# Mutating a minibinder against a Chloroflexota DUF4157 protein

The starting design is a helical minibinder of 65 residues that rests its second and third helices against the target, a DUF4157 domain-containing protein from Chloroflexota. All structures and binding outcomes here are computed predictions, and none comes from an assay.

Target sequence, possibly a single domain of the protein: MNLRQAEIDWLRARGLVDSEVVLSKVRLHAGGPFGVYLRLTNHSALTTGYHIWFRNMALRHSASLLVHELVHVGQYQRIGALRFLARYLAETIRRRGYSRAHSLEAPAYARQRLARAVIREHGGPAA

Starting design: MDELVDELYEIAKEMLEESEEEDEERKRRIFEVLKELYEEAKRTGEGIPFLGLAVHIIAIRSINR

This is the structural model for those sequences.
Amino acid sequence: MNLRQAEIDWLRARGLVDSEVVLSKVRLHAGGPFGVYLRLTNHSALTTGYHIWFRNMALRHSASLLVHELVHVGQYQRIGALRFLARYLAETIRRRGYSRAHSLEAPAYARQRLARAVIREHGGPAA
Amino acid sequence: MDELVDELYEIAKEMLEESEEEDEERKRRIFEVLKELYEEAKRTGEGIPFLGLAVHIIAIRSINR
Repeated sequence: MNLRQAEIDWLRARGLVDSEVVLSKVRLHAGGPFGVYLRLTNHSALTTGYHIWFRNMALRHSASLLVHELVHVGQYQRIGALRFLARYLAETIRRRGYSRAHSLEAPAYARQRLARAVIREHGGPAA
Repeated sequence: MDELVDELYEIAKEMLEESEEEDEERKRRIFEVLKELYEEAKRTGEGIPFLGLAVHIIAIRSINR
């Protein structure tokens, strides 16, 4: 499924996604084999290139989570899938595990916090 | 890409199998997802979804050693 126009308008109006991210290429998925994996590992979503994989349909509609994953789409777009994955893995190994301070994760968490504040003050995208 | 897909598949399998914190049924179900995406990547030539899953498995398993 694609981003809804209401989501695109909200993201742009609130400055929650960088202007160079090609939102028309983004494809959203909920459930399926990725959904099983995410449920079994207690993760909400995963980004692979222009694809965002959500554990379930409810999480697909979490606007702050969507903003988080779109930061990763932007990272994939800027440095390419292989460099993103290599950097993610190499830094994880060097840090001996997951860290919110990870150079790829910290910006996504920061933008997600901003999105939560926007939602609290102004609401999310129109239904 | 084929060689990288194959190599990460073997690494992810090994790390998943070596985990002692998860029950064997959970590991088996995760392996089935990994295998399904691996086979799809080999069949279609589209490896990025598989690589993303494999790297994620490797990354989260490295913190549970």

Binder helix 2 lies along the target helix that carries Pro33, Phe34, Tyr37 and Leu40. Binder helix 3 also meets Phe34 and Tyr37, crosses strand residues including Leu46 and Thr48, and follows another target helix from Ala81 to Thr92. Most of the contacts are hydrophobic. Each trial makes one mutation in the running best, initially the starting design, and is compared with it.

## The inner faces of helices 2 and 3

The first trial puts lysine in place of Leu53, a helix 3 residue that rests against the target's Phe34 and Tyr37. Under this mutation, predicted affinity for the target goes down sharply. The variant cannot be placed on the target with confidence. Lysine probably brings a charge into an aromatic patch where it would lose its water and find no partner.

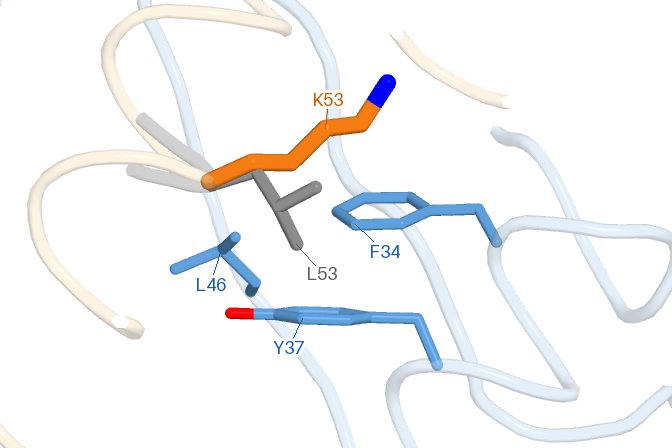
Lysine in place of Leu53 near the target's Phe34, Tyr37 and Leu46, with the old side chain gray, the new one orange and target residues blue. In every panel, a dashed line is a polar contact in that particular model; the text follows the consensus of the predictions, so the two can differ.

Next comes isoleucine in place of Leu51, which only grazes the target's Leu82 and Leu85 from helix 3. Following this swap, the target is expected to be bound far worse than by the running best. No reliable binding arrangement emerges. Such light contacts do not explain the loss, though isoleucine branches close to the backbone and may disturb the binder's own packing.

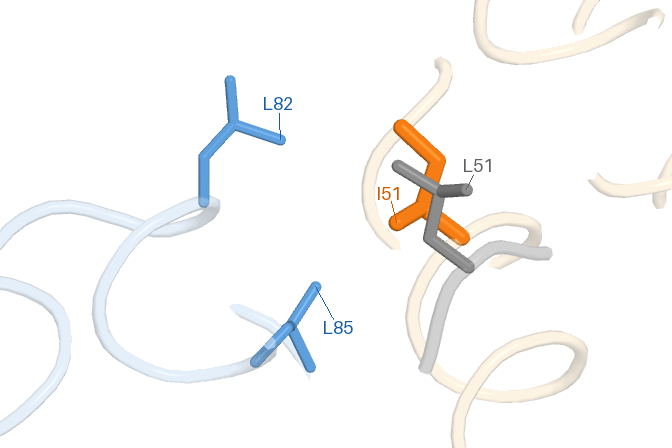
Isoleucine in place of Leu51, with the target's Leu82 and Leu85.

On helix 2, a trial puts lysine in place of Arg29, which touches the target's Leu40 and sits near the like charge of its Arg39. I'd call this a predicted winner for binding the target, and it becomes the running best. Lys29 keeps the Leu40 contact, while the close approach to Arg39 disappears. Lysine is still positive, so the benefit likely comes from where the charge sits.

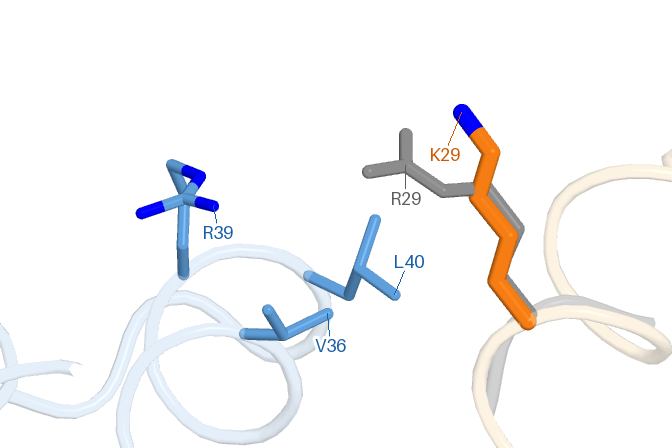
Lysine in place of Arg29, with the target's Val36, Arg39 and Leu40.

Back on helix 3, serine goes in place of Ala59, whose methyl group meets the target's Tyr88 and Thr92. The mutation appears inconsequential for predicted binding and is not kept. Ser59 retains Thr92 but loses Tyr88. Elsewhere, the binder's Pro49 gains the target's Phe34 and its Ile60 gains Thr41, while its Ile63 loses Arg96. Serine seems small enough to fit with minor adjustments.

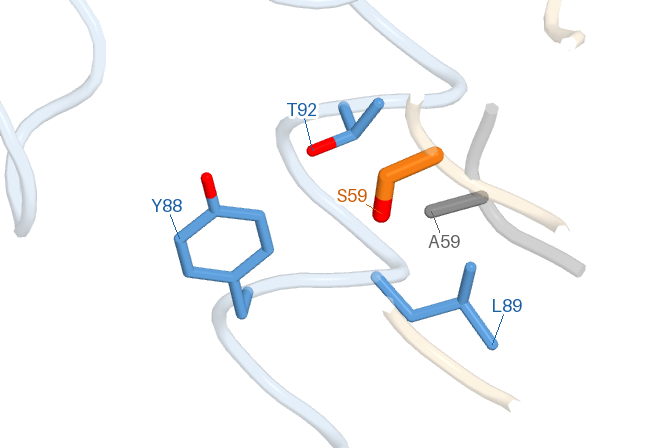
Serine in place of Ala59, with the target's Tyr88, Leu89 and Thr92.

Another trial puts arginine in place of Ala59, at the same spot against the target's Tyr88 and Thr92. Computed scoring places it far below the running best. The model finds no convincing way to seat it. Together with the serine result, this suggests a tight space that accepts a small polar group but not a long, charged one.

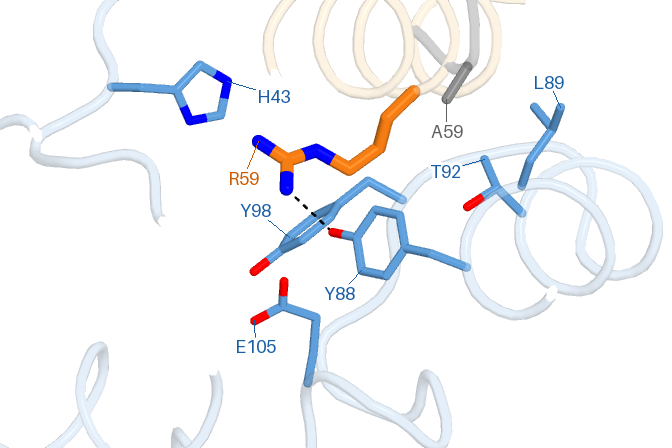
Arginine in place of Ala59, with the target's His43, Tyr88, Thr92 and Glu105.

Now tryptophan goes in place of His56, a helix 3 residue that hydrogen-bonds to the target's Tyr37 and also lies against His43 and Leu46. Under this mutation, modelled affinity falls steeply. The position of the binder becomes uncertain. The larger ring probably crowds the site and cannot reproduce histidine's hydrogen-bond geometry.

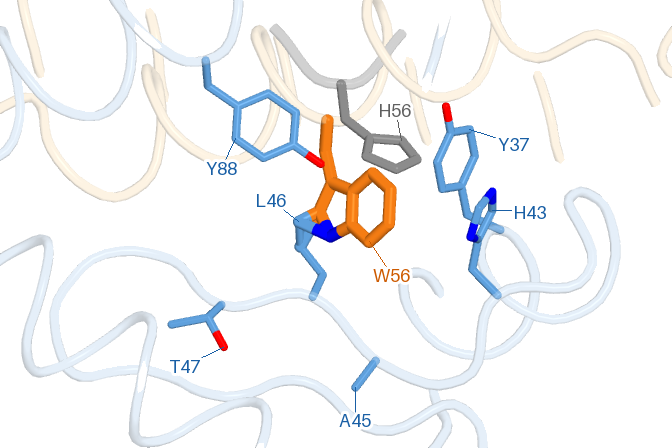
Tryptophan in place of His56, with the target's Tyr37, His43, Leu46 and Tyr88.

Near the start of helix 3, a trial puts serine in place of Ile48, which contacts the target's Thr48 and Ala81. Following this change, the target is predicted to be bound much less well than by the running best. No dependable complex is modelled. Short, polar serine presumably leaves bare the surface that isoleucine covers.

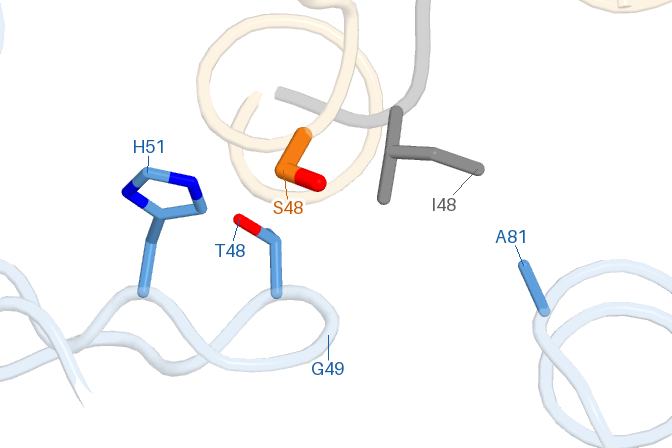
Serine in place of Ile48, with the target's Thr48, Gly49, His51 and Ala81.

## Along the target helix from Pro33 to Leu40

The next mutation is leucine in place of Val33, a helix 2 residue nestled against the target's Pro33 and Val36. On the predictions, I'd call it a heavy loser for binding the target. The variant has no well-defined placement. Both side chains are hydrophobic, so shape is the likely issue: leucine reaches farther and may hold the helices apart.

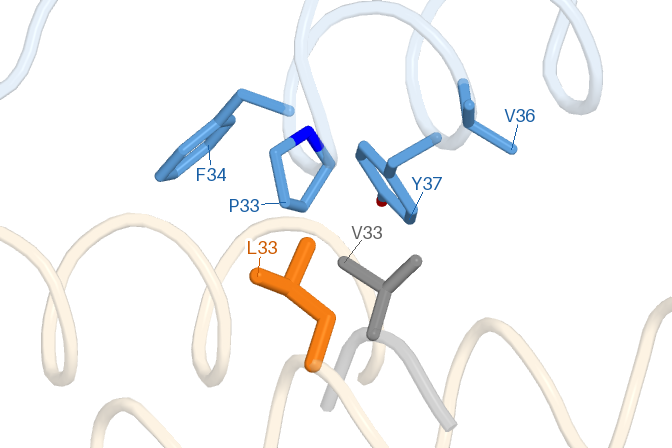
Leucine in place of Val33, with the target's Pro33, Phe34, Val36 and Tyr37.

One turn earlier, phenylalanine goes in place of Lys29, which leans on the target's Leu40. This appears strongly detrimental to predicted binding. The model cannot settle on a bound arrangement. Phenylalanine would also avoid repulsion from the target's Arg39, so that alone is not enough. The position may need a slender, flexible chain whose polar tip can reach water.

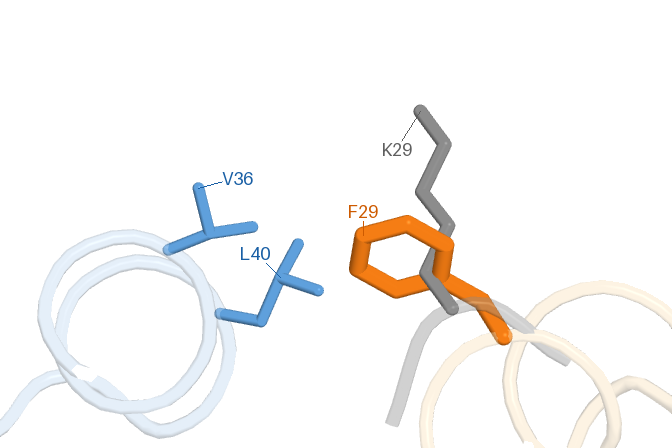
Phenylalanine in place of Lys29, with the target's Val36 and Leu40.

Returning to helix 3, a trial puts histidine in place of Leu53, against the target's Phe34 and Tyr37. Scoring of the modelled variant leaves it far beneath the running best. Its docking is unreliable. Histidine is close to leucine in size, but flat and polar, and probably suits this greasy patch poorly.

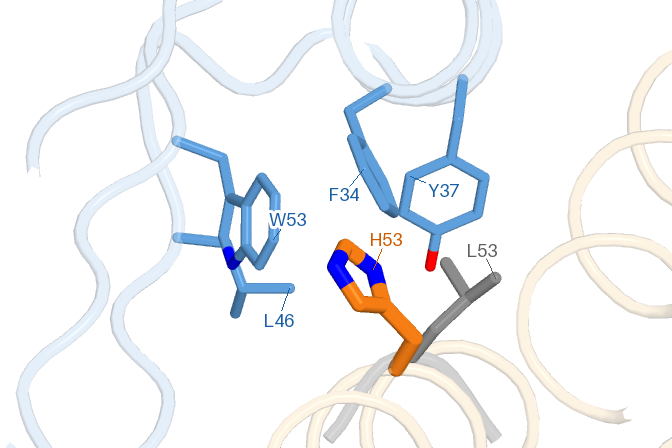
Histidine in place of Leu53, with the target's Phe34, Tyr37, Leu46 and Trp53.

Then phenylalanine goes in place of Leu53, facing the same target rings. Under this mutation, expected affinity drops a long way. Again no trustworthy complex results. Since charged, polar and aromatic replacements all fare badly, the site seems to need leucine's size and shape as well as its hydrophobicity.

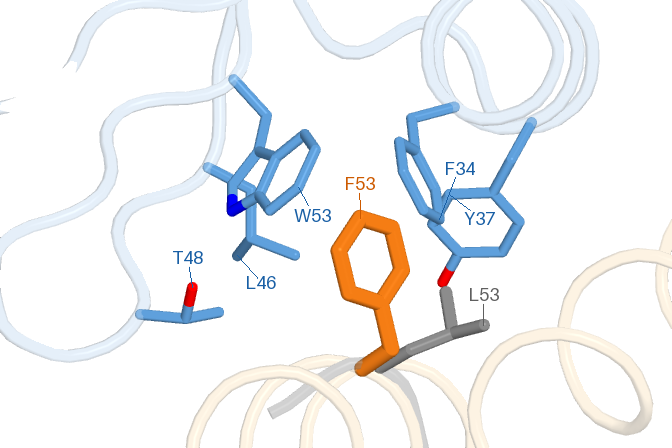
Phenylalanine in place of Leu53, with the target's Phe34, Tyr37, Leu46 and Trp53.

Farther along helix 3, alanine goes in place of Ile60, which just brushes the target's Tyr37 and His43. Following this trim, the target is predicted to be bound about as well as by the running best, which stays unchanged. Ala60 makes no consistent contact with the target, and the binder's Ile30 loses its contact with Leu40. Isoleucine here apparently contributes little.

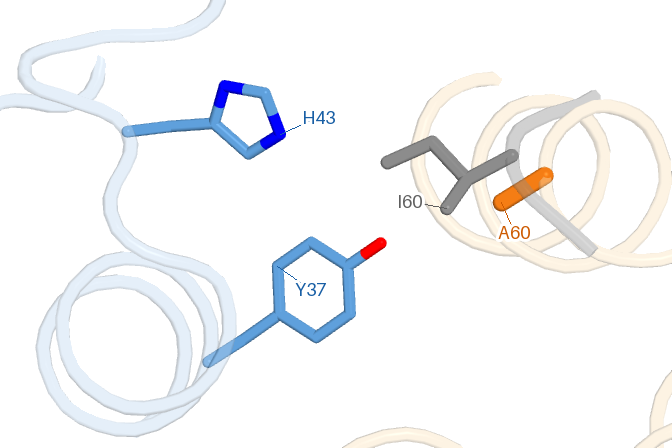
Alanine in place of Ile60, with the target's Tyr37 and His43.

On helix 2, a trial puts valine in place of Leu37, which presses on the target's Phe34. I'd call this a big winner for predicted binding, and it joins Lys29 in the running best. Val37 still contacts Phe34, so the contacts alone do not explain the gain. One possibility is that a shorter side chain lets the helix settle more comfortably against the ring.

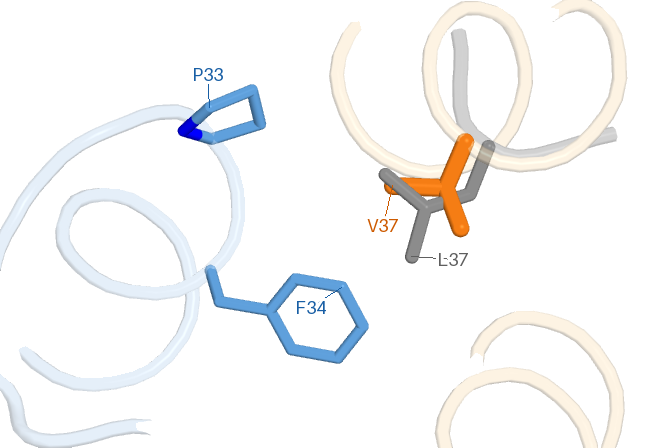
Valine in place of Leu37, with the target's Pro33 and Phe34.

## The middle and margins of the interface

In helix 3, phenylalanine goes in place of Gly52, which has only faint contact with the target's Leu46, Thr48 and Leu85. The mutation appears highly detrimental to computed binding. Phe52 does reach the target's Thr48, Ala81, Phe84 and Leu85, and the binder's Pro49 gains Phe34. However, the binder's Ile48 loses Thr48 and Ala81, and its Arg26 stops resting on Leu40. The ring seems to act as a wedge, making its own contacts at the expense of established ones.

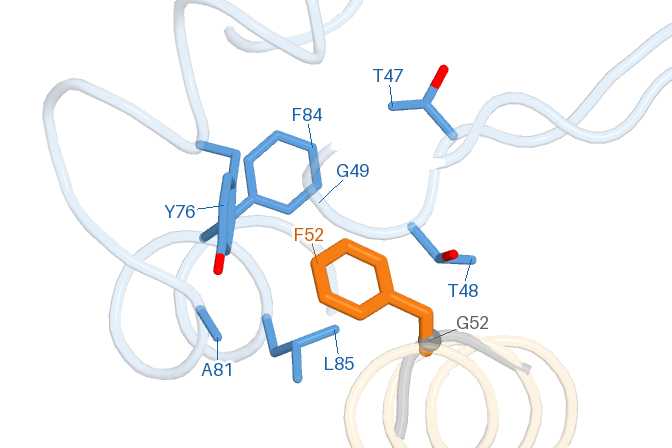
Phenylalanine in place of Gly52, with the target's Thr48, Ala81, Phe84 and Leu85.

A turn later, a trial puts proline in place of Val55, which sits against the target's Leu85. Computed scoring ranks it far below the running best. Where the variant would sit is unclear. Proline lacks the backbone hydrogen that a helix needs for its hydrogen bonds, so it probably distorts helix 3 in the middle of the interface.

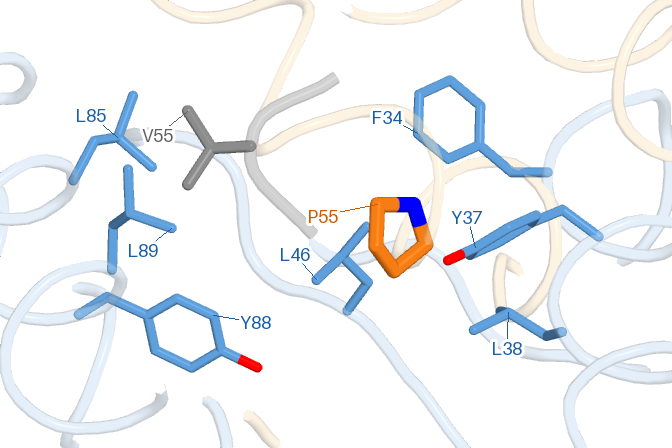
Proline in place of Val55, laid onto the earlier design's pose, with the target's Tyr37, Leu85, Tyr88 and Leu89.

On helix 2, alanine goes in place of Val37, the residue now meeting the target's Phe34. Under this mutation, predicted affinity holds about steady, and valine stays. Ala37 still touches Phe34, and the binder's Val33 gains a contact with Tyr37. That fits the idea that this position does well with something shorter than leucine.

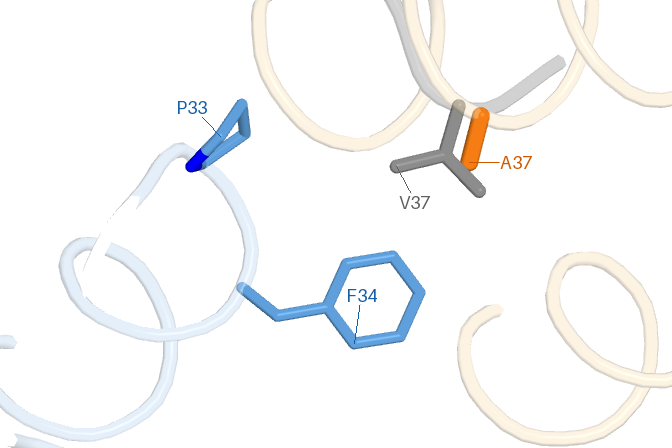
Alanine in place of Val37, with the target's Pro33 and Phe34.

Another trial puts valine in place of His56, which hydrogen-bonds to the target's Tyr37 and now also touches Tyr88, besides His43 and Leu46. Following this change, the target is expected to be bound far more weakly than by the running best. No credible placement is found. Valine cannot make the side-chain hydrogen bond, and with tryptophan also faring badly, the site likely depends on histidine's combination of size and polarity.

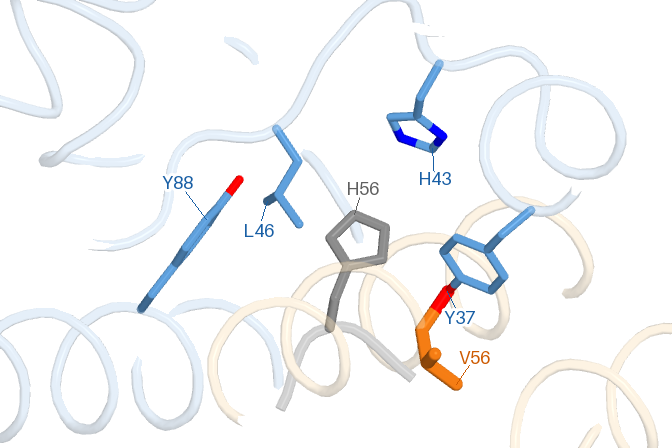
Valine in place of His56, with the target's Tyr37, His43, Leu46 and Tyr88.

In the loop before helix 3, methionine goes in place of Glu46, which skims the target's His51. I'd call it a major loser for predicted binding. Met46 skims His51 just as lightly, so the contacts leave this result unexplained.

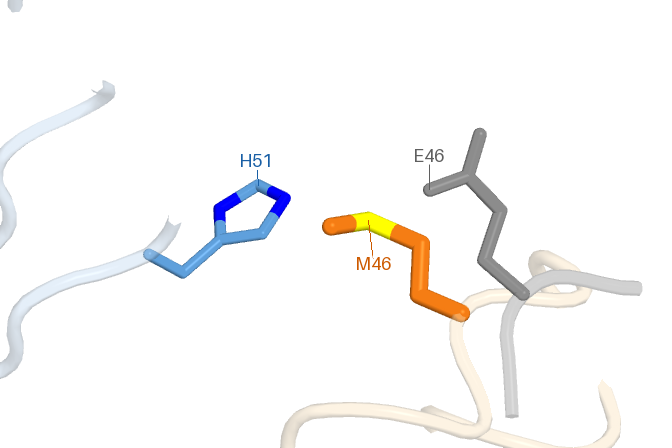
Methionine in place of Glu46, with the target's His51.

## The resulting interface

The best design overall carries lysine in place of Arg29 and valine in place of Leu37. It is predicted to bind far better than the starting design, and its interface is modelled with confidence.

Final design: MDELVDELYEIAKEMLEESEEEDEERKRKIFEVLKEVYEEAKRTGEGIPFLGLAVHIIAIRSINR

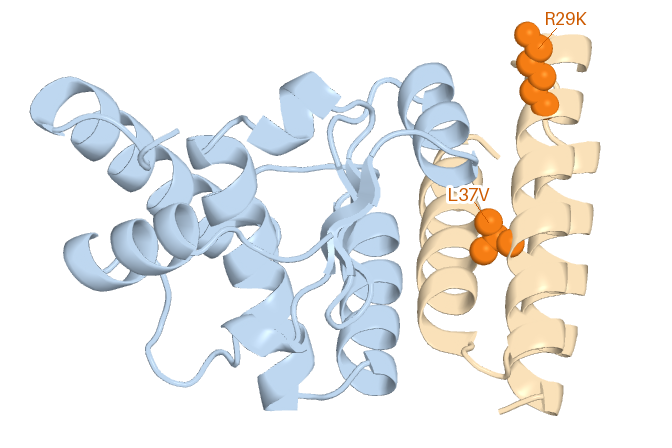
The whole final complex, with the target pale blue, the binder pale orange and the side chains that differ from the start as orange spheres.

The predictions favor a close, largely hydrophobic fit around the target's Phe34 and Tyr37. On binder helix 3, that means leucine at 53 against both rings and histidine at 56 to hydrogen-bond with Tyr37. They also favor isoleucine at 48 over the target's Thr48 and Ala81, leucine at 51, and valine at 55 against Leu85. Tight spots need little bulk, with glycine at 52 and alanine or serine at 59, while position 60 can be trimmed to alanine.

On helix 2, the predictions favor valine at 33, valine or alanine at 37, and lysine at 29, which touches the target's Leu40 without crowding its Arg39. Glutamate is preferred to methionine at loop position 46, for unclear reasons. The changes to avoid are larger side chains in snug sites, charged or polar replacements for the hydrophobic residues at 48 and 53, and proline in the middle of helix 3.